The starting design is an antibody Fv that sits on a patch of helices and loops of a PRD domain-containing protein from Loigolactobacillus rennini. All structures and binding outcomes here are computed predictions, untested by experiment.

Target sequence: MTNDDIMASPDIKKMIADAKYPSRTKQVFNFTLIEMKKKQLRPTHTQLLVLANHLSEMVTRSNEHQQLTAVDPKLFDQVSRSAMEIAEKVTNKIGDLAESEKYVLSIHFEAAKQKA

Starting design: VH: QVQLVQSGAEVKKPGSSVKVSCKASGGNFNDFAYSWVRQAPGQGLEWMGWIAPEFLTINYAQKFQGRVIITADESSNTAYMELNSLKSEDTAVYYCAKSYVLYDSDSNGPLATAFDIWGQGTMVTVSS VL: DIVLTQTPLSLPVSLGDQASISCRSSQSLLNSKGNNYLHWYLQKPGQSPKLLIYKASNRASGVPDRFSGSGSGTDFTLKISRVEAEDLGVYFCSQNLQSDYITFGAGTKLELK

Predicted complex (target, then binder):
Amino acid sequence: MTNDDIMASPDIKKMIADAKYPSRTKQVFNFTLIEMKKKQLRPTHTQLLVLANHLSEMVTRSNEHQQLTAVDPKLFDQVSRSAMEIAEKVTNKIGDLAESEKYVLSIHFEAAKQKA
Amino acid sequence: QVQLVQSGAEVKKPGSSVKVSCKASGGNFNDFAYSWVRQAPGQGLEWMGWIAPEFLTINYAQKFQGRVIITADESSNTAYMELNSLKSEDTAVYYCAKSYVLYDSDSNGPLATAFDIWGQGTMVTVSS
Amino acid sequence: DIVLTQTPLSLPVSLGDQASISCRSSQSLLNSKGNNYLHWYLQKPGQSPKLLIYKASNRASGVPDRFSGSGSGTDFTLKISRVEAEDLGVYFCSQNLQSDYITFGAGTKLELK
Repeated sequence: MTNDDIMASPDIKKMIADAKYPSRTKQVFNFTLIEMKKKQLRPTHTQLLVLANHLSEMVTRSNEHQQLTAVDPKLFDQVSRSAMEIAEKVTNKIGDLAESEKYVLSIHFEAAKQKA
Repeated sequence: QVQLVQSGAEVKKPGSSVKVSCKASGGNFNDFAYSWVRQAPGQGLEWMGWIAPEFLTINYAQKFQGRVIITADESSNTAYMELNSLKSEDTAVYYCAKSYVLYDSDSNGPLATAFDIWGQGTMVTVSS
Repeated sequence: DIVLTQTPLSLPVSLGDQASISCRSSQSLLNSKGNNYLHWYLQKPGQSPKLLIYKASNRASGVPDRFSGSGSGTDFTLKISRVEAEDLGVYFCSQNLQSDYITFGAGTKLELK
């Protein structure tokens, strides 16, 4: 399934359209799909829906200058380098986010690496 | 700062059910995993199950499978634990506890991290 | 099932003593990446449990450095270098190696002589 096929999915389109900031959420979601493909991640459709919703919440926090609660980074030591790299790139793409955002986001990419 | 506030103490008859609530504040409700742990008077801790709403994951301890229902309501930032077919040995303090989700290829599925925030506990007394 | 055996079950101390509590697991808690899925909690009288140590040796936020955790695989130790009055209570080890079962040790009561 190509990224264009994912973006054309009716429920993905609805999730993005229902986001508080649809245009920016769409841009961030498409960027995220490109980065996941570079790392050969194969998320399920359900994982993509969950991810799209989480990204929409991150975009909202960025636009509205909200800070996610701090986390202890050592709780995330087992996250793979590839998952954390995607999370850093996406968090930086969104901008104006607490450091904790990359740790929480990285779990979505780690989940996509697991055998479905 | 994240806080978990639980519903008040309950007295129940054998054979009935109890539903305990756990309201989260100070963070994003969907980012957490919520475990339920009980402690009978003078006894140790017993894990009952957990829910991770954003990852669509619910697991129950085998001992409670079929009697416990764990749910979450994002709109109220509240997790719930319902225990059915109550017996006198179910008399305990019931805690909710918060963690994050992690994945490990050596595991049979997603894991909860260590329980870093606990609710105040809810005493449930089952007596005839 | 993974059984955690704590010793001793009761540990009488004087304030200022060093204390050492053992937790033994029936199965290795060490994963292929070097993480031990073993945690320590303190339950003070009348309170909820509080996280002390996670993944065998990491102190949780706000935990004094007189607490230290060590061990790997099946044998784990919690040490308190100088016991203070606020350290009294019941110490539990816990494991979470698998998603559908988490277990606790029976607890070690740290109490004054």

Residues are numbered sequentially along each chain. Heavy-chain E54, F55, V101 and Y103 rest on the helices, around target H54, I107, H108 and A111. Heavy-chain Y100 lies against target loop residues V71 and F76, while light-chain Y54 and K55 hydrogen-bond to the target stretch from D72 to Q78. Each step mutates the best design so far, called the parent sequence.

Is predicted binding better after heavy-chain S105->D and light-chain Y54->E, or not? It is far worse, so the parent sequence stays. Light-chain Y54 hydrogen-bonds to target D72 and lies against K74 and L75, whereas heavy-chain S105 only grazes target Q114. The variant cannot be placed reliably, but trading a ring for a negative charge beside target D72 is a plausible cause.

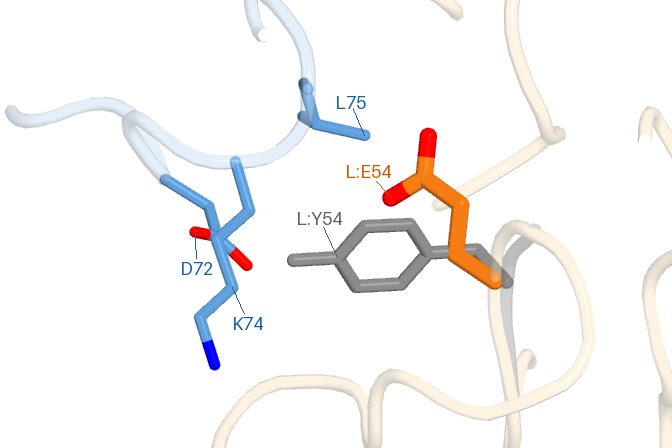
Light-chain Y54->E is overlaid on the parent's pose, with the old side chain gray, the new one orange, and target D72, K74 and L75 blue. These views use one predicted model apiece and draw its polar contacts as dashes; the discussion ignores those that don't recur across predictions.

Are heavy-chain G26->D, Y100->E and S105->G likely to make the binder stickier toward the target? No, it is predicted to be much less sticky, and they are dropped. In the parent, heavy-chain G26 makes a backbone hydrogen bond to target T69, and heavy-chain Y100 covers target V71 and F76. That greasy surface probably suits glutamate poorly, though the variant's position is too uncertain to show it.

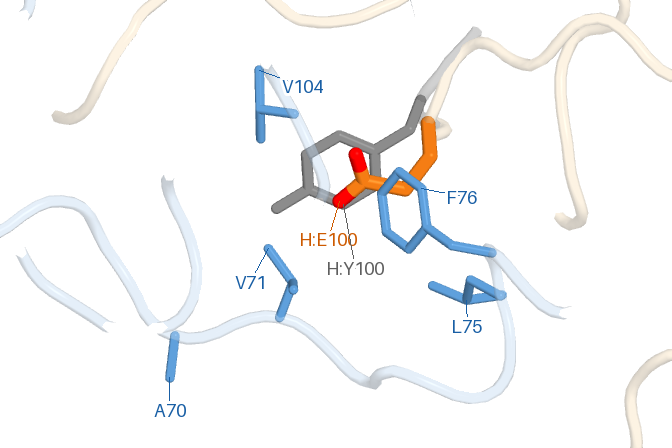
Heavy-chain Y100->E is overlaid on the parent's pose near target V71, L75 and F76.

Is predicted binding preserved, improved, or reduced following heavy-chain G26->T and N30->H with light-chain Y54->S? Sharply reduced, leaving the parent unchanged. No dependable pose emerges. Serine is probably too short to replace the tyrosine against target D72, K74 and L75, and threonine may distort the backbone that meets target T69. Heavy-chain N30 has only a glancing contact with target E57 to lose.

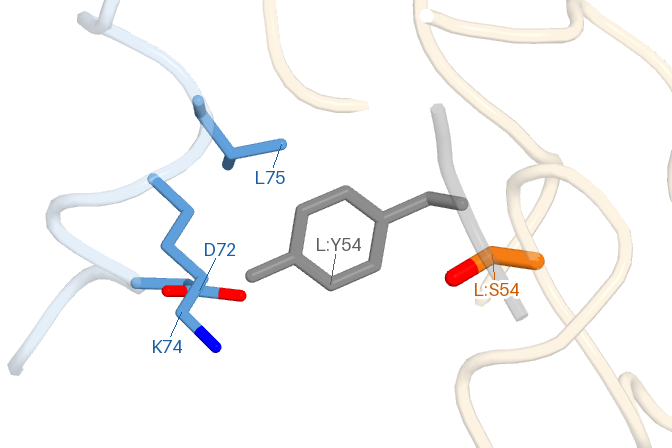
Light-chain Y54->S is shown with target D72, K74 and L75.

Is modelled binding better after heavy-chain S105->R and S107->R with light-chain Y37->W, or not? Better, yes, and all three enter the parent sequence. Heavy-chain R105 reaches beyond serine to hydrogen-bond with the backbone of target E110, K113 and Q114. Light-chain W37 hydrogen-bonds to target Q78, where tyrosine has no lasting contact. Heavy-chain position 107 stays unengaged. Elsewhere, the heavy chain gains packing on target L75 and F76 and loses some on I107 and Q78. The new hydrogen bonds may explain the gain, but no mutation is tested alone.

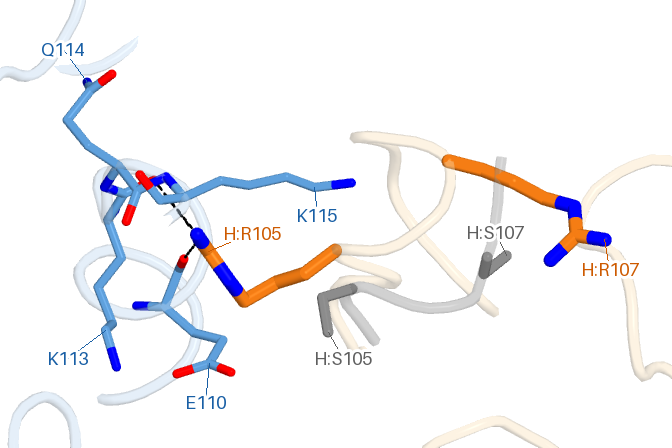
Heavy-chain S105->R and S107->R are shown with target E110, K113, Q114 and K115.

Are heavy-chain V101->W and light-chain N35->Y likely to make the binder stickier? No, the prediction is far less sticky, and neither is kept. Heavy-chain V101 just brushes target F76 and I107, while tryptophan presses on I107 and H108, and heavy-chain F55 trades target I107 for V50. Light-chain Y35 swaps asparagine's hydrogen bond to target Q78 for one to the D77 backbone. The larger rings may disrupt a better arrangement, though the contacts hardly explain so large a loss.

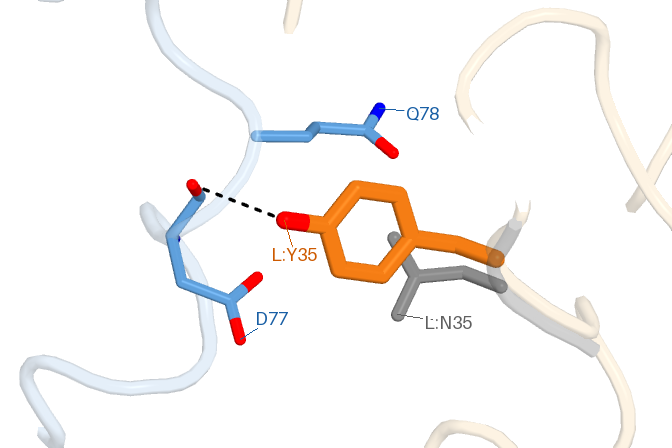
Light-chain N35->Y is shown with target D77 and Q78.

Is computed binding preserved, improved, or reduced following heavy-chain P110->Y and light-chain S99->A? Greatly improved, and both carry forward. The proline makes no stable contact, but the tyrosine lies on target I107 and A111. Covering this nonpolar helix face is the likeliest explanation. Light-chain position 99 stays off the target, although an indirect contribution remains possible.

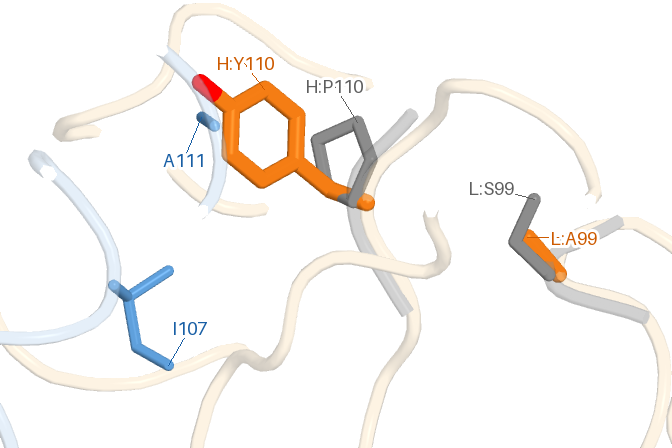
Heavy-chain P110->Y and light-chain S99->A are shown with target I107 and A111.

Is predicted binding better after heavy-chain F55->M and L102->D with light-chain K33->Y, or not? It is much worse, so the parent stands. The original side chains rest, respectively, on target I107 and H108, on F76, and on Q78. The variant has no trustworthy pose, but losing a flat ring and putting a charge beside target F76 could both be costly.

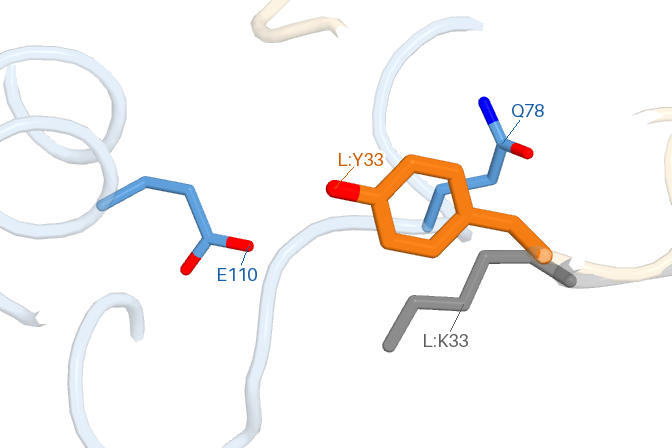
Light-chain K33->Y is overlaid on the parent's pose with target Q78 and E110.

Are heavy-chain D31->Y, R105->S and A112->V likely to make the binder stickier? Yes, it is predicted to be stickier, and this becomes the parent sequence. Heavy-chain D31 rests only on target V104. Tyrosine adds packing on target H54, E57, R61 and L68 and hydrogen-bonds to E57 and R61, while heavy-chain N28 and N30 lose their bonds to target E57. Restoring serine gives up contacts with target E110 and K113 but may relieve repulsion from that lysine. Heavy-chain position 112 remains unengaged. The tyrosine's broad reach seems the best explanation, though it is not isolated.

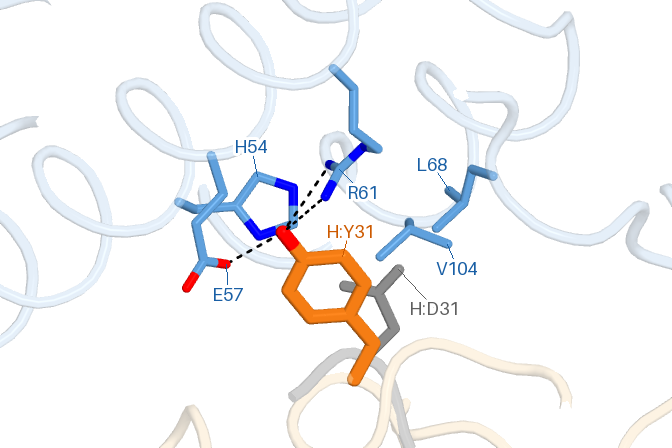
Heavy-chain D31->Y is shown with target H54, E57, R61, L68 and V104.

Is expected binding preserved, improved, or reduced following heavy-chain N108->G and L111->I with light-chain Q98->Y? Roughly preserved, and the parent is retained. Glycine loses a faint touch on target Q114, isoleucine gains one on target Q78, and light-chain position 98 engages nothing either way. These positions appear peripheral.

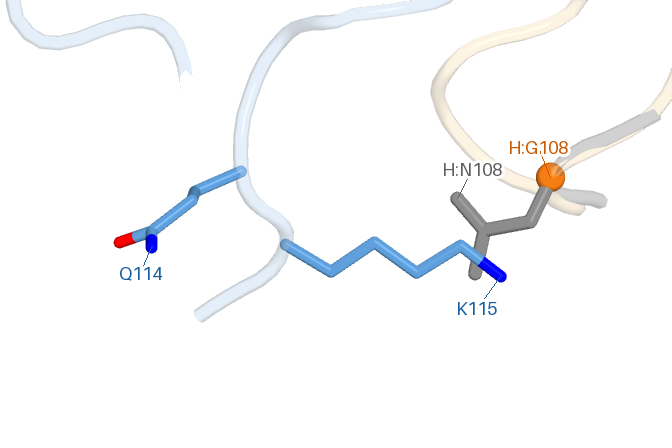
Heavy-chain N108->G is shown with target Q114 and K115.

Is modelled binding better after heavy-chain Y100->S and Y103->W, or not? It is about the same, so neither is adopted. Serine gives up most of the packing on target V71, L75 and F76, while tryptophan covers target E110 and A111 just as tyrosine does. Heavy-chain F32 picks up target V71, which may compensate. In this setting, the ring at heavy-chain position 100 appears dispensable.

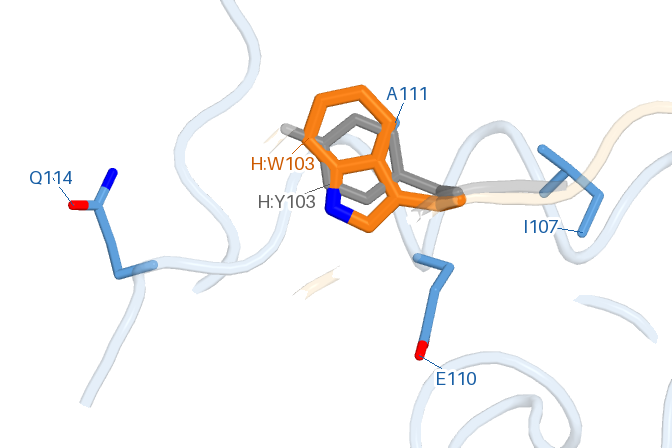
Heavy-chain Y103->W is shown with target I107, E110, A111 and Q114.

Are heavy-chain Y100->E and R107->G likely to make the binder stickier? No, it is expected to be far less sticky, and both are discarded. The variant cannot be positioned with confidence. Heavy-chain R107 has no persistent contact, so suspicion falls on the charge replacing tyrosine beside target V71, L75 and F76. Burying glutamate generally costs more than burying serine, though glycine may also loosen the binder's loop.

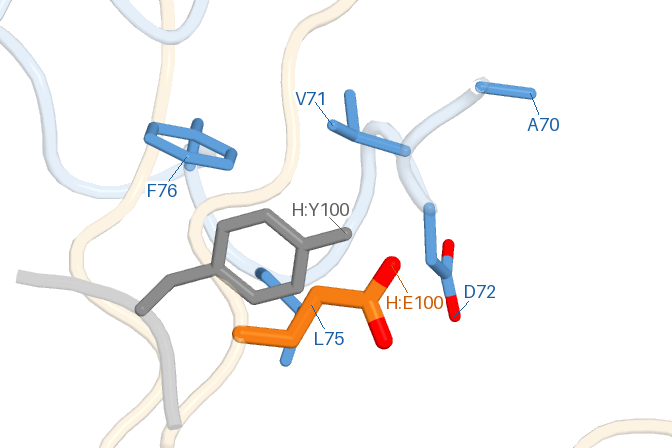
Heavy-chain Y100->E is overlaid on the parent's pose near target V71, D72, L75 and F76.

Is predicted binding preserved, improved, or reduced following heavy-chain Y31->F and L102->F with light-chain Y54->D? Greatly reduced, and the parent stays. Heavy-chain F31 keeps most of its packing but, lacking a hydroxyl, loses the hydrogen bonds to target E57 and R61. Light-chain D54 loses the bond to target D72 and the packing on K74, and merely skims L75. Heavy-chain F102 adds target L75 to its F76 contact, while heavy-chain T113 loses L75. Either tyrosine replacement could account for the drop.

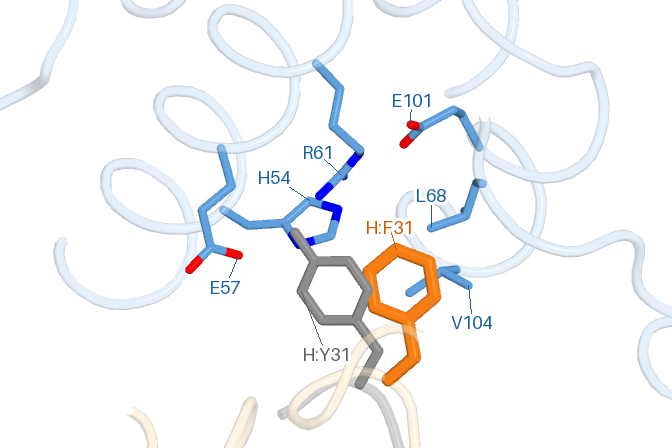
Heavy-chain Y31->F is shown with target H54, E57, R61, L68 and V104.

Is computed binding better after heavy-chain Y31->D, Y100->G and Y110->H, or not? It is far worse, and none is kept. The three tyrosines cover separate target patches, around R61, F76 and I107. No reliable pose shows what their replacements do, but changing all three probably sacrifices too much packing.

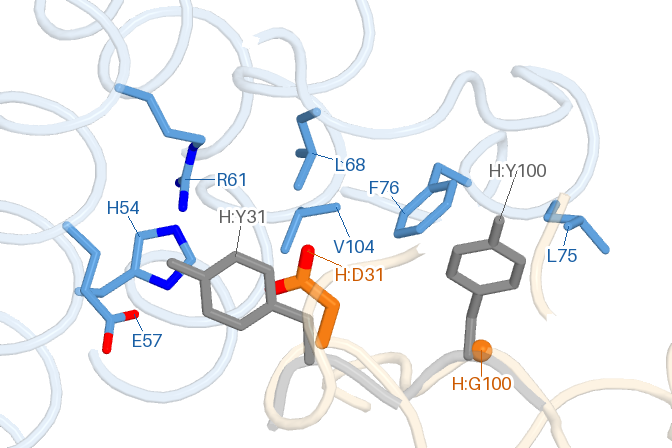
Heavy-chain Y31->D and Y100->G are overlaid on the parent's pose near target E57, R61, L75 and F76.

Are heavy-chain N108->G and V112->P with light-chain N35->S likely to make the binder stickier? No, predicted binding is about unchanged, so the parent remains. Serine preserves asparagine's hydrogen bond and packing with target Q78, suggesting that a small polar residue suffices. Neither heavy-chain position has much target contact to lose.

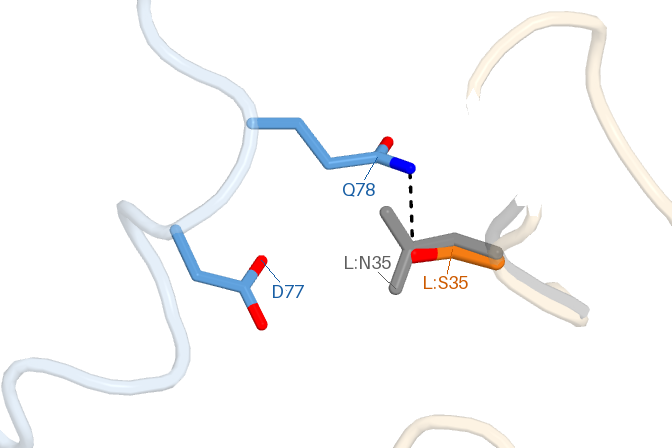
Light-chain N35->S is shown with target D77 and Q78.

The best design overall, predicted to bind far better than the start and with a confidently modelled interface, carries heavy-chain D31->Y, S107->R, P110->Y and A112->V with light-chain Y37->W and S99->A.

Final design: VH: QVQLVQSGAEVKKPGSSVKVSCKASGGNFNYFAYSWVRQAPGQGLEWMGWIAPEFLTINYAQKFQGRVIITADESSNTAYMELNSLKSEDTAVYYCAKSYVLYDSDRNGYLVTAFDIWGQGTMVTVSS VL: DIVLTQTPLSLPVSLGDQASISCRSSQSLLNSKGNNWLHWYLQKPGQSPKLLIYKASNRASGVPDRFSGSGSGTDFTLKISRVEAEDLGVYFCSQNLQADYITFGAGTKLELK

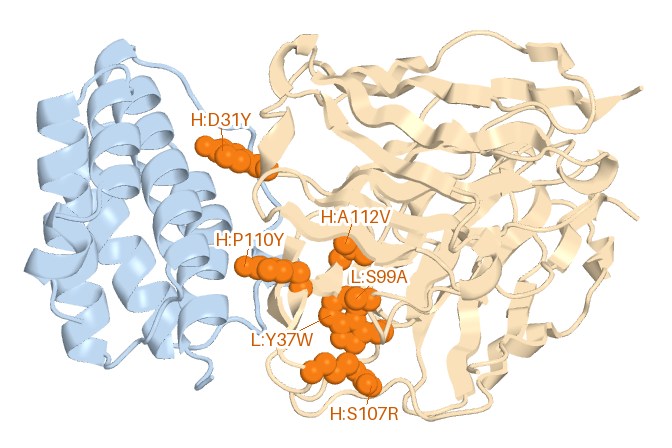
The final complex is shown with the target pale blue, the binder pale orange, and side chains that differ from the start as orange spheres.

Because mutations always come in groups, preferences at single positions are inferences. The predictions favor tyrosine where both ring and hydroxyl find partners: heavy-chain 31 at target E57 and R61, and light-chain 54 at target D72, K74 and L75. They favor aromatic cover of the target helix from I107 to A111, supplied by heavy-chain F55, Y110 and either tyrosine or tryptophan at 103. Target Q78 suits hydrogen-bonding partners, such as light-chain W37 and asparagine or serine at light-chain 35. The patch around target F76 suits uncharged residues at heavy-chain 100 and 102. The predictions disfavor acidic residues at those two positions or at light-chain 54, and bulky rings introduced together at heavy-chain 101 and light-chain 35.